The target is a bacterial DUF2132 domain-containing protein.

Target sequence: MNEEQTGEEQTSEEQNNDPLHGVTLKNMVTYLVDCYGWDKLGDWTRIRCFMINPTLNSSLKFLRRTPWARAKVEDLYVVTKWNQQHKAKRGGRSRSESSS

Starting minibinder sequence: SPEKAAARRLVRETLAAVAKEKPKSVDEFRKSFIRNFLRRAKPKQAELLLKILNFFSYLKKEGGVTPKEAKERVIVFVEKVLQ

Co-folded model of the target and the binder:
């Protein structure tokens, strides 16, 4: 019988094709804050712990217990990574001018 | 504006691709939408996608929204964002 969430939803094994494989919630939140800051992250997600007294620890605690919020963070992470890969890999032709 | 027209085309092409996958839930619709949007998008269109994803979160909280309804409401939402 299935008891907890161990095999009922997306376990690590089911997520072998998952772009989030091996990526911790801590890594996701840290990365997103570096990209956007707490303010934009809160505005986009409407997650109160990003808007009010934002800390990494409080955010992780909330995300672990709140599936809809975690899904938003995961989606945002996937899109943000994609966006940075486009800028880095395809030779930034649009902005390769030196900024000096 | 040319950028708004390009964004509208991107969304319409994305929705057409999603429809071919015949999603059975708003969650399947959303995942299909992200995948198909990113296949065609340019980096500057990522912000539009983020607004649409936030709108999907609203639809999920509402509950009972079918993929057909999600498509129709995404179209309306995008028109408001891009006008």

All structures and binding outcomes here are computed predictions, not laboratory measurements.

Suppose A41K+L50M were present. Would the design be predicted to bind more poorly? Yes, more poorly. In the starting binder, Ala41 sits in a loop against the target's Trp82, while Leu50 on helix 3 nestles among the target's Trp44, Leu76 and Val79. With both substitutions, the binder cannot be placed reliably on the target. A long, charged lysine may suit the tryptophan less than a small alanine does, or methionine may fit the hydrophobic patch less well. The starting design remains the parent sequence, on which the next variant is built.

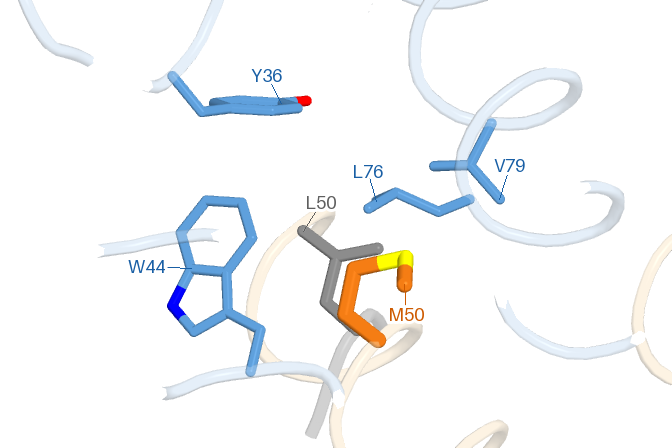
L50M near the target's Tyr36, Trp44, Leu76 and Val79, with the old side chain gray, the new one orange and target residues blue. In every panel, a dashed line is a polar contact in that particular model; only those that persist from model to model count as bonds in the text.

Quick check on I34R: a predicted gain, loss, or wash? A large gain. Ile34, on binder helix 2, rests against the target's Asp75 but offers nothing to its negative charge. Arginine keeps that contact, adds a salt bridge to the same aspartate and reaches the target's Val78. It probably suits this spot because its hydrocarbon stem can lie against valine while its positive tip pairs with the acid. I34R joins the parent sequence.

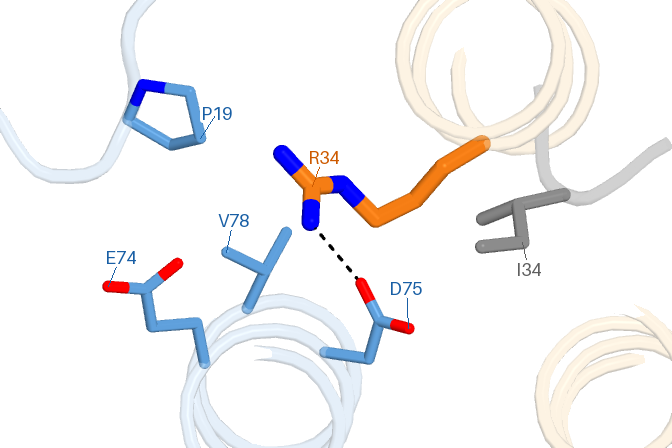
I34R with the target's Pro19, Glu74, Asp75 and Val78.

Is predicted binding diminished in the K60Q variant? No, it is about the same. Neither lysine nor glutamine at this position on binder helix 3 holds a lasting contact with the target, so removing the charge appears to matter little in this setting. The parent sequence keeps Lys60.

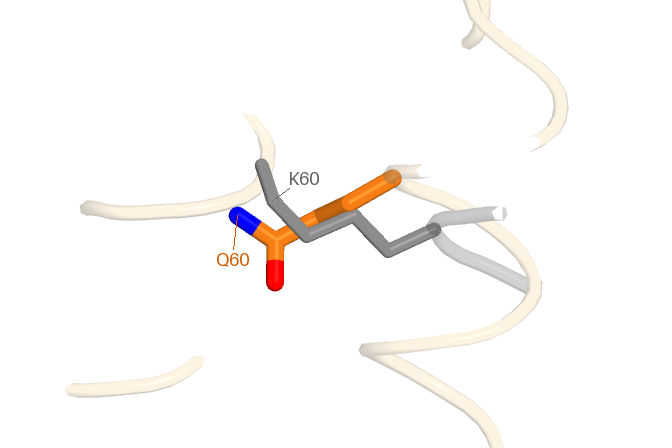
K60Q, with no target residue near enough to be drawn.

Assume R34K+L38P were introduced. Is binding predicted to drop? Yes, sharply, and no dependable bound arrangement emerges. Leu38 on binder helix 2 normally leans on the target's Trp82 and also forms a backbone hydrogen bond to it. Proline tends to distort helices and could spoil both interactions. Lysine keeps the positive charge at binder position 34, though with a shorter reach, and its effect cannot be separated from the proline's. Neither substitution is kept.

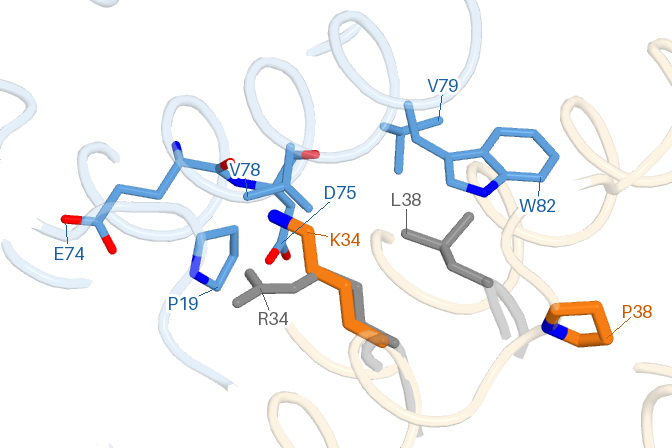
R34K+L38P laid onto the earlier design's pose, with target residues including Asp75, Val78, Val79 and Trp82.

I only have budget for variants predicted to improve binding. Does R35L+K42Y qualify? It doesn't; predicted binding falls steeply. Arg35 on binder helix 2 has no regular partner on the target, and Lys42 in the following loop only grazes the target's Trp82. Even so, the variant finds no convincing position on the target. Two positive charges are gone, but those sparse contacts do not explain so large a loss. The parent sequence stands.

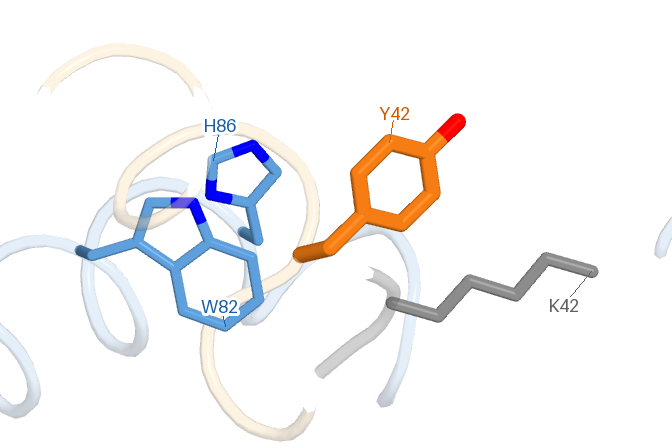
K42Y laid onto the earlier design's pose, beside the target's Trp82 and His86.

Would you expect R34L+L50I to destabilise the complex? Yes, it is predicted to be less stable. Leucine at binder position 34 still touches the target's Val78 but gives up both the packing and the salt bridge with Asp75. The binder's Ile50 meets the same target residues as Leu50 does, and its Asn54 gains a hydrogen bond to the backbone of the target's Trp44. The missing salt bridge is the likeliest cause, although isoleucine's different shape could contribute. The pair is dropped.

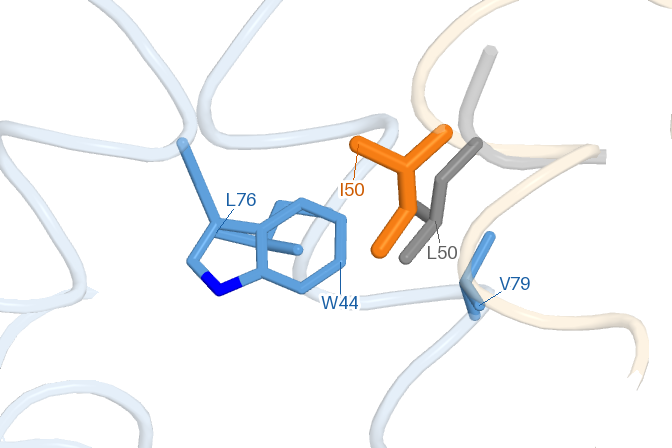
L50I among the target's Trp44, Leu76 and Val79.

Suppose A46Y were present. Would this be a poorer binder in the prediction? Yes, a poorer one. Ala46 on binder helix 3 only brushes the target's Val79, Trp82 and Asn83, whereas tyrosine presses against each of them. More contact need not mean a better fit, and the bulky ring may crowd a place where the proteins already lie close. Ala46 stays.

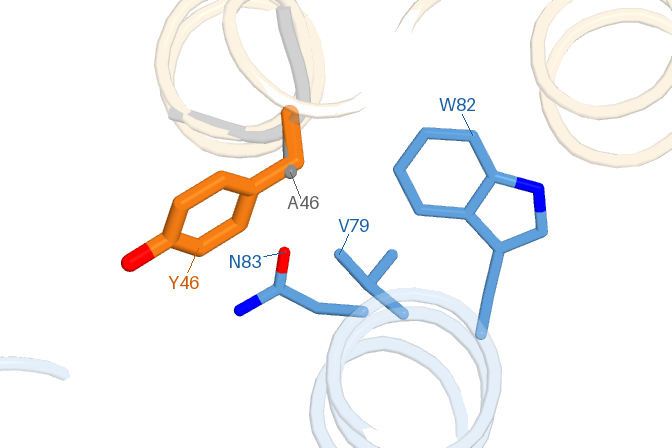
A46Y with the target's Val79, Trp82 and Asn83.

Quick check on P43L+A46V: gain, loss, or wash? A predicted wash. On binder helix 3, Leu43 settles against the target's Trp82, Asn83, His86 and Lys87, in a region that proline only skims, and Val46 also meets that tryptophan. Elsewhere, the binder's Lys60 gains contact with the target's Trp68, while its Leu50 loses the target's Leu76. These changes may offset one another, and the parent sequence is unchanged.

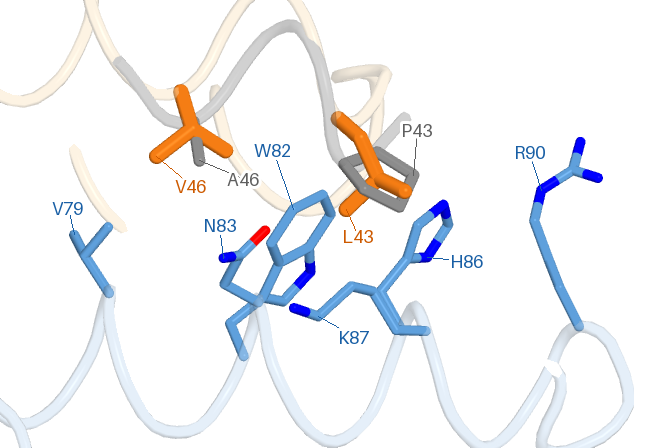
P43L+A46V with the target's Val79, Trp82, Asn83, His86, Lys87 and Arg90.

Is predicted binding diminished in the Y58E+K61R variant? No, it is enhanced. Both positions lie on binder helix 3. Lys61 has no persistent target contact in the current parent sequence, but Arg61 lies against the target's Trp68, as arginine's flat, charged group often does with aromatic rings. Binder position 58 shows no firm contact before or after. The new packing is a plausible contributor, but this trial cannot divide the credit. Both substitutions enter the parent sequence.

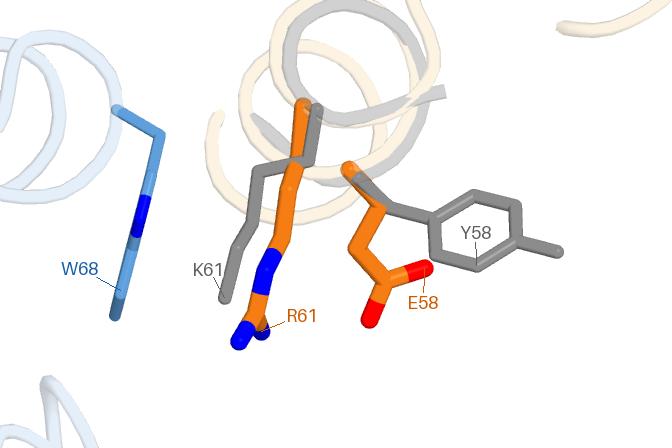
Y58E+K61R with the target's Trp68, the old binder laid onto the new pose.

Assume R34E+R35S were introduced. Is binding predicted to drop? Yes, by a wide margin. The binder's Glu34 puts a negative charge next to the target's Asp75, presumably turning attraction into repulsion, while position 35 still has no stable contact. The binder also loses Leu38's hydrogen bond to the target's Trp82 and Lys60's contact with the target's Pro67. A new contact between binder Ala46 and target Asn83 evidently does not compensate, and the pair is set aside.

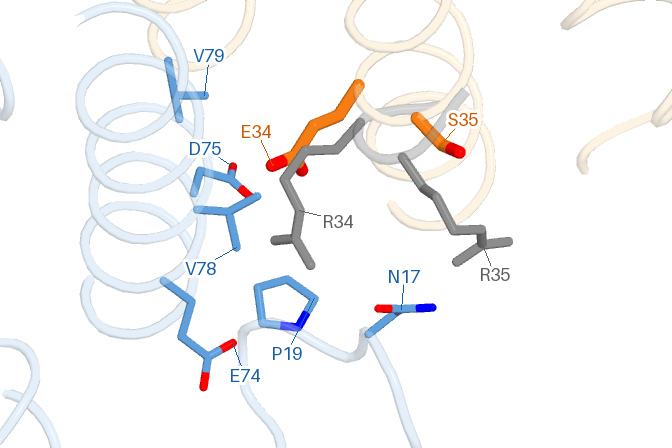
R34E+R35S with target residues including Glu74, Asp75, Val78 and Val79.

The budget covers only variants predicted to bind better. Does R61Y qualify? It doesn't; predicted binding goes down. Tyrosine might seem a natural partner for the target's Trp68, yet it fails to hold the contact that arginine makes. The binder's Arg34 also loses its packing against the target's Asp75, and its Lys60 loses the target's Pro67. A flexible, positive side chain seems to reach the tryptophan better than a rigid ring does. Arg61 is retained.

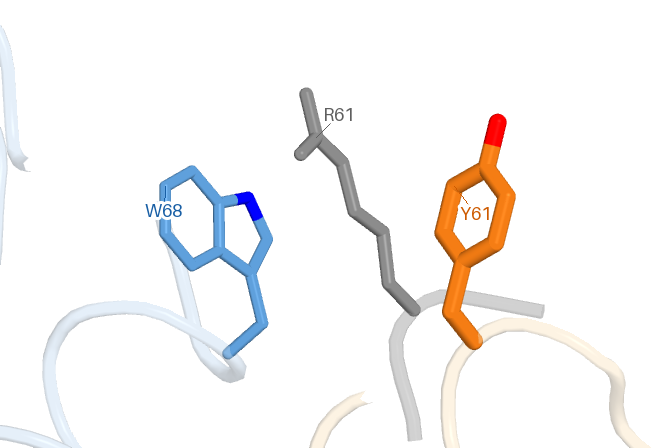
R61Y beside the target's Trp68.

Would you expect L38Y to destabilise the complex? Yes, the prediction is a far less stable complex. The binder's Leu38 provides packing and a backbone hydrogen bond at the target's Trp82, and with tyrosine there the binder has no trustworthy placement at all. This lone substitution shows that position 38 is sensitive in its own right, probably because a larger, stiffer side chain cannot fit where leucine does. The parent sequence keeps Leu38.

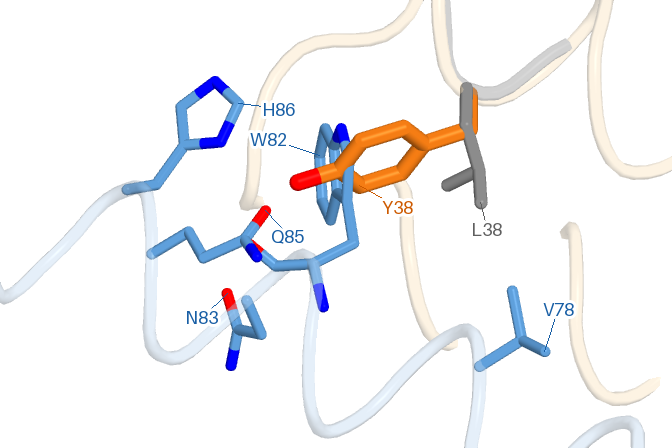
L38Y laid onto the earlier design's pose, with the target's Val78, Trp82, Asn83, Gln85 and His86.

Suppose L38Q+N54E were present. Would predicted binding be poorer? Yes, much poorer, with no clear docking position. Glutamine puts a polar group where the binder's Leu38 meets the target's Trp82. On binder helix 3, glutamate replaces Asn54, which hydrogen-bonds to the target's Lys72. An acid near that lysine looks reasonable, so suspicion falls on the loss of leucine, although the pairing leaves this unproven. Neither substitution is carried forward.

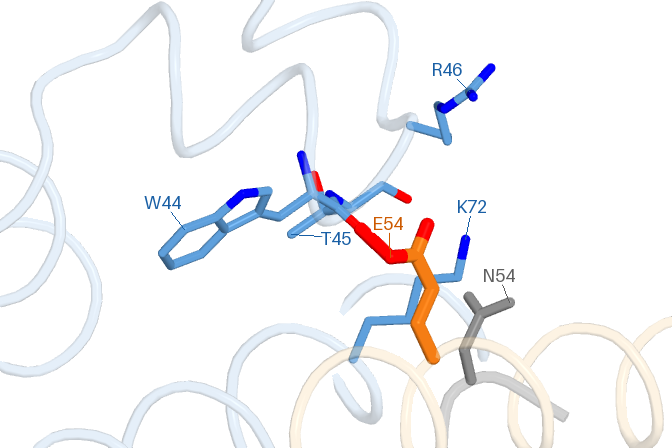
N54E with the target's Trp44, Thr45, Arg46 and Lys72.

Quick check on R35M+L53E: gain, loss, or wash? A large predicted loss, and the bound arrangement becomes uncertain. Leu53 on binder helix 3 lies against the target's Asp75, so glutamate there would probably bring two negative charges together. The binder's Arg35 has no consistent target contact, but every variant that replaces it fares badly, so R35M cannot be assumed harmless. The parent sequence stays as it is.

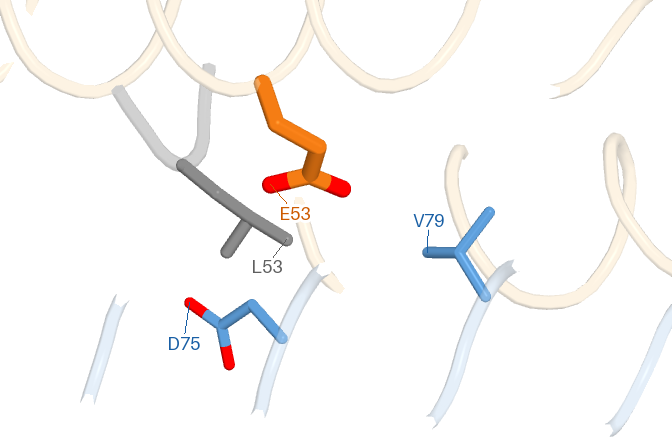
L53E beside the target's Asp75 and Val79.

Is binding diminished in the R39Q+K60Q variant? No, it is predicted to be enhanced. Position 39 on binder helix 2 makes no sustained target contact with either side chain. The binder's Lys60 touches the target's Pro67 and Trp68, and Gln60 keeps only the tryptophan, so the contacts do not account for the gain. K60Q alone is neutral in an earlier parent sequence, which hints at a role for R39Q or for the changed surroundings. Both substitutions are adopted.

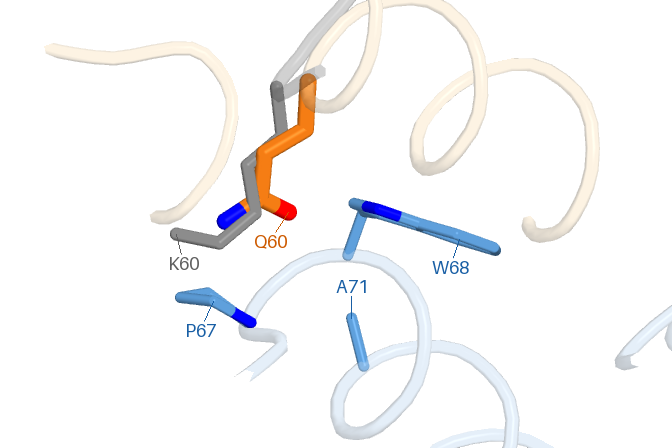
K60Q with the target's Pro67, Trp68 and Ala71.

Assume Q60N were introduced. Is binding predicted to drop? Yes, it is predicted to drop. Asparagine carries the same amide as glutamine on a side chain one carbon shorter. Binder position 60 loses its contact with the target's Trp68, apparently for lack of reach, and the binder's Arg30 no longer rests on the target's Ala71. Gln60 stays.

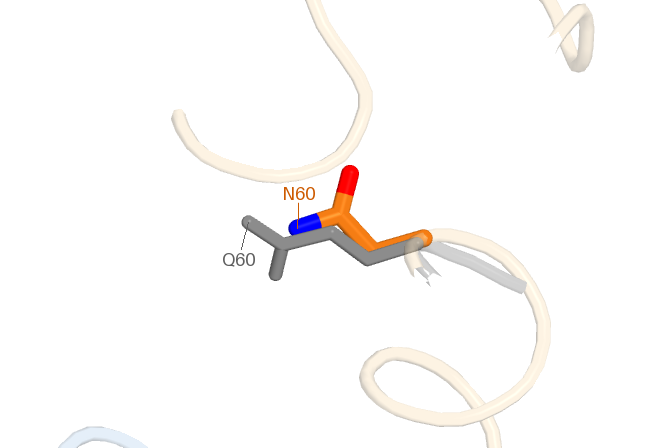
Q60N, with the old binder laid onto the new pose and no target residue near enough to be drawn.

There is money only for predicted improvements. Does L53K+R61Y qualify? It doesn't; predicted binding falls a long way, and the binder has no reliable position on the target. In the parent sequence, Leu53 lies against the target's Asp75 and Arg61 against its Trp68. R61Y alone causes a smaller loss in an earlier parent sequence, which suggests that L53K adds to the damage. Although lysine could in principle pair with the aspartate, variants with either charge at binder position 53 fare badly, so this spot probably needs a nonpolar side chain. Neither substitution is kept.

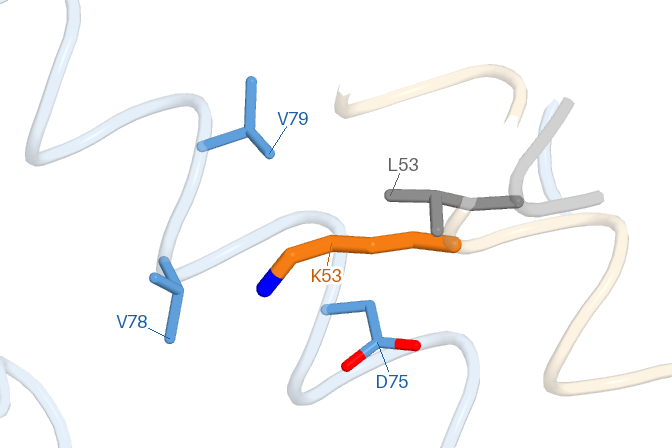
L53K with the target's Asp75, Val78 and Val79.

Would you expect R61K to destabilise the complex? No, its predicted stability stays about the same. Lysine at binder position 61 now meets the target's Trp68 just as arginine does, so either long, positive side chain seems to serve. This cautions against crediting the earlier Y58E+K61R gain to arginine alone. The parent sequence retains Arg61.

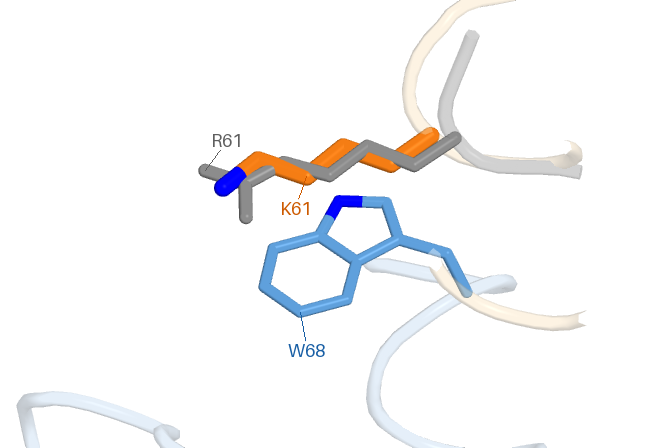
R61K beside the target's Trp68.

Suppose V26F+A46K were present. Would the design become a poorer binder? Yes, it is predicted to be a poorer one. Position 26 on binder helix 2 has no lasting target contact as valine or as phenylalanine. The binder's Lys46 presses on the target's Val79 and Asn83, which alanine only brushes. Meanwhile, the binder's Leu50 loses the target's Leu76, and its Glu58 loses a salt bridge that it makes with the target's Lys72 in the parent sequence. As with tyrosine, a large side chain at position 46 may nudge helix 3 out of place, though V26F could also play a part. The pair is dropped.

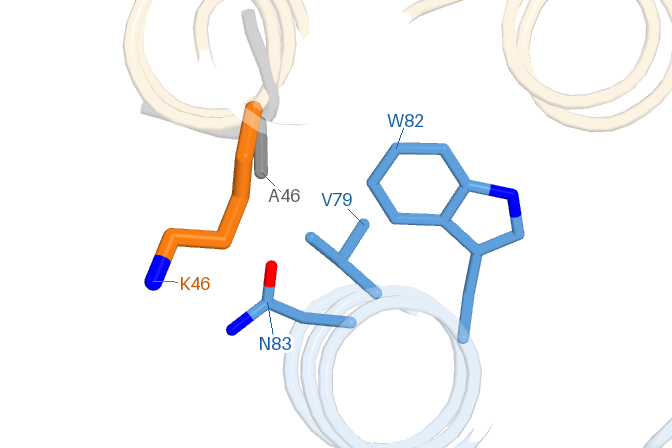
A46K with the target's Val79, Trp82 and Asn83.

The best design overall carries I34R+R39Q+Y58E+K60Q+K61R. It is predicted to bind far better than the starting design, and its interface is modelled with confidence.

Final minibinder sequence: SPEKAAARRLVRETLAAVAKEKPKSVDEFRKSFRRNFLQRAKPKQAELLLKILNFFSELQREGGVTPKEAKERVIVFVEKVLQ

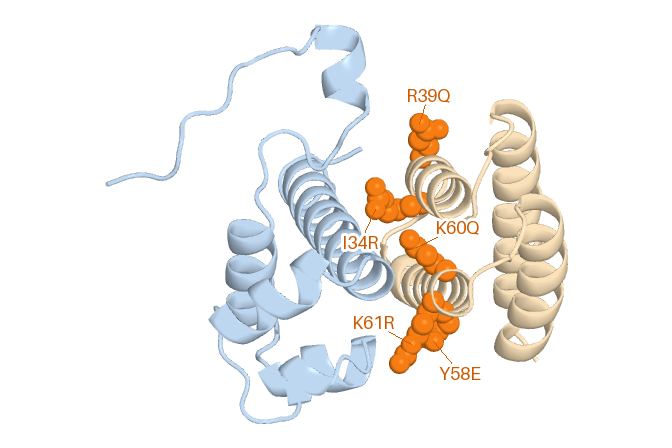
The whole final complex, with the target pale blue, the binder pale orange and the side chains that differ from the start as orange spheres.

The predictions favor a binder that meets the target's Asp75 with positive charge from helix 2, where Arg30 and Arg34 both form salt bridges and also rest on the target's Ala71 and Val78, respectively. They favor moderately sized nonpolar side chains nearby: the binder's Leu38, along with the small Ala41, against the target's Trp82, Leu49 and Leu50 around the target's Val79, and Leu53 beside the target's Asp75. Binder position 46 is best kept small. Further along helix 3, the polar Asn54, Ser57 and Glu58 surround the target's Lys72, while the target's Trp68 appears to want side chains with reach, such as glutamine at binder position 60 and arginine or lysine at 61.

The predictions argue against tyrosine at binder positions 38, 46 or 61 and against shortening Gln60. On the weaker evidence of paired substitutions, they also discourage an acid or leucine at 34, proline or glutamine at 38, lysine at 46, either charge at 53, and replacing Arg35.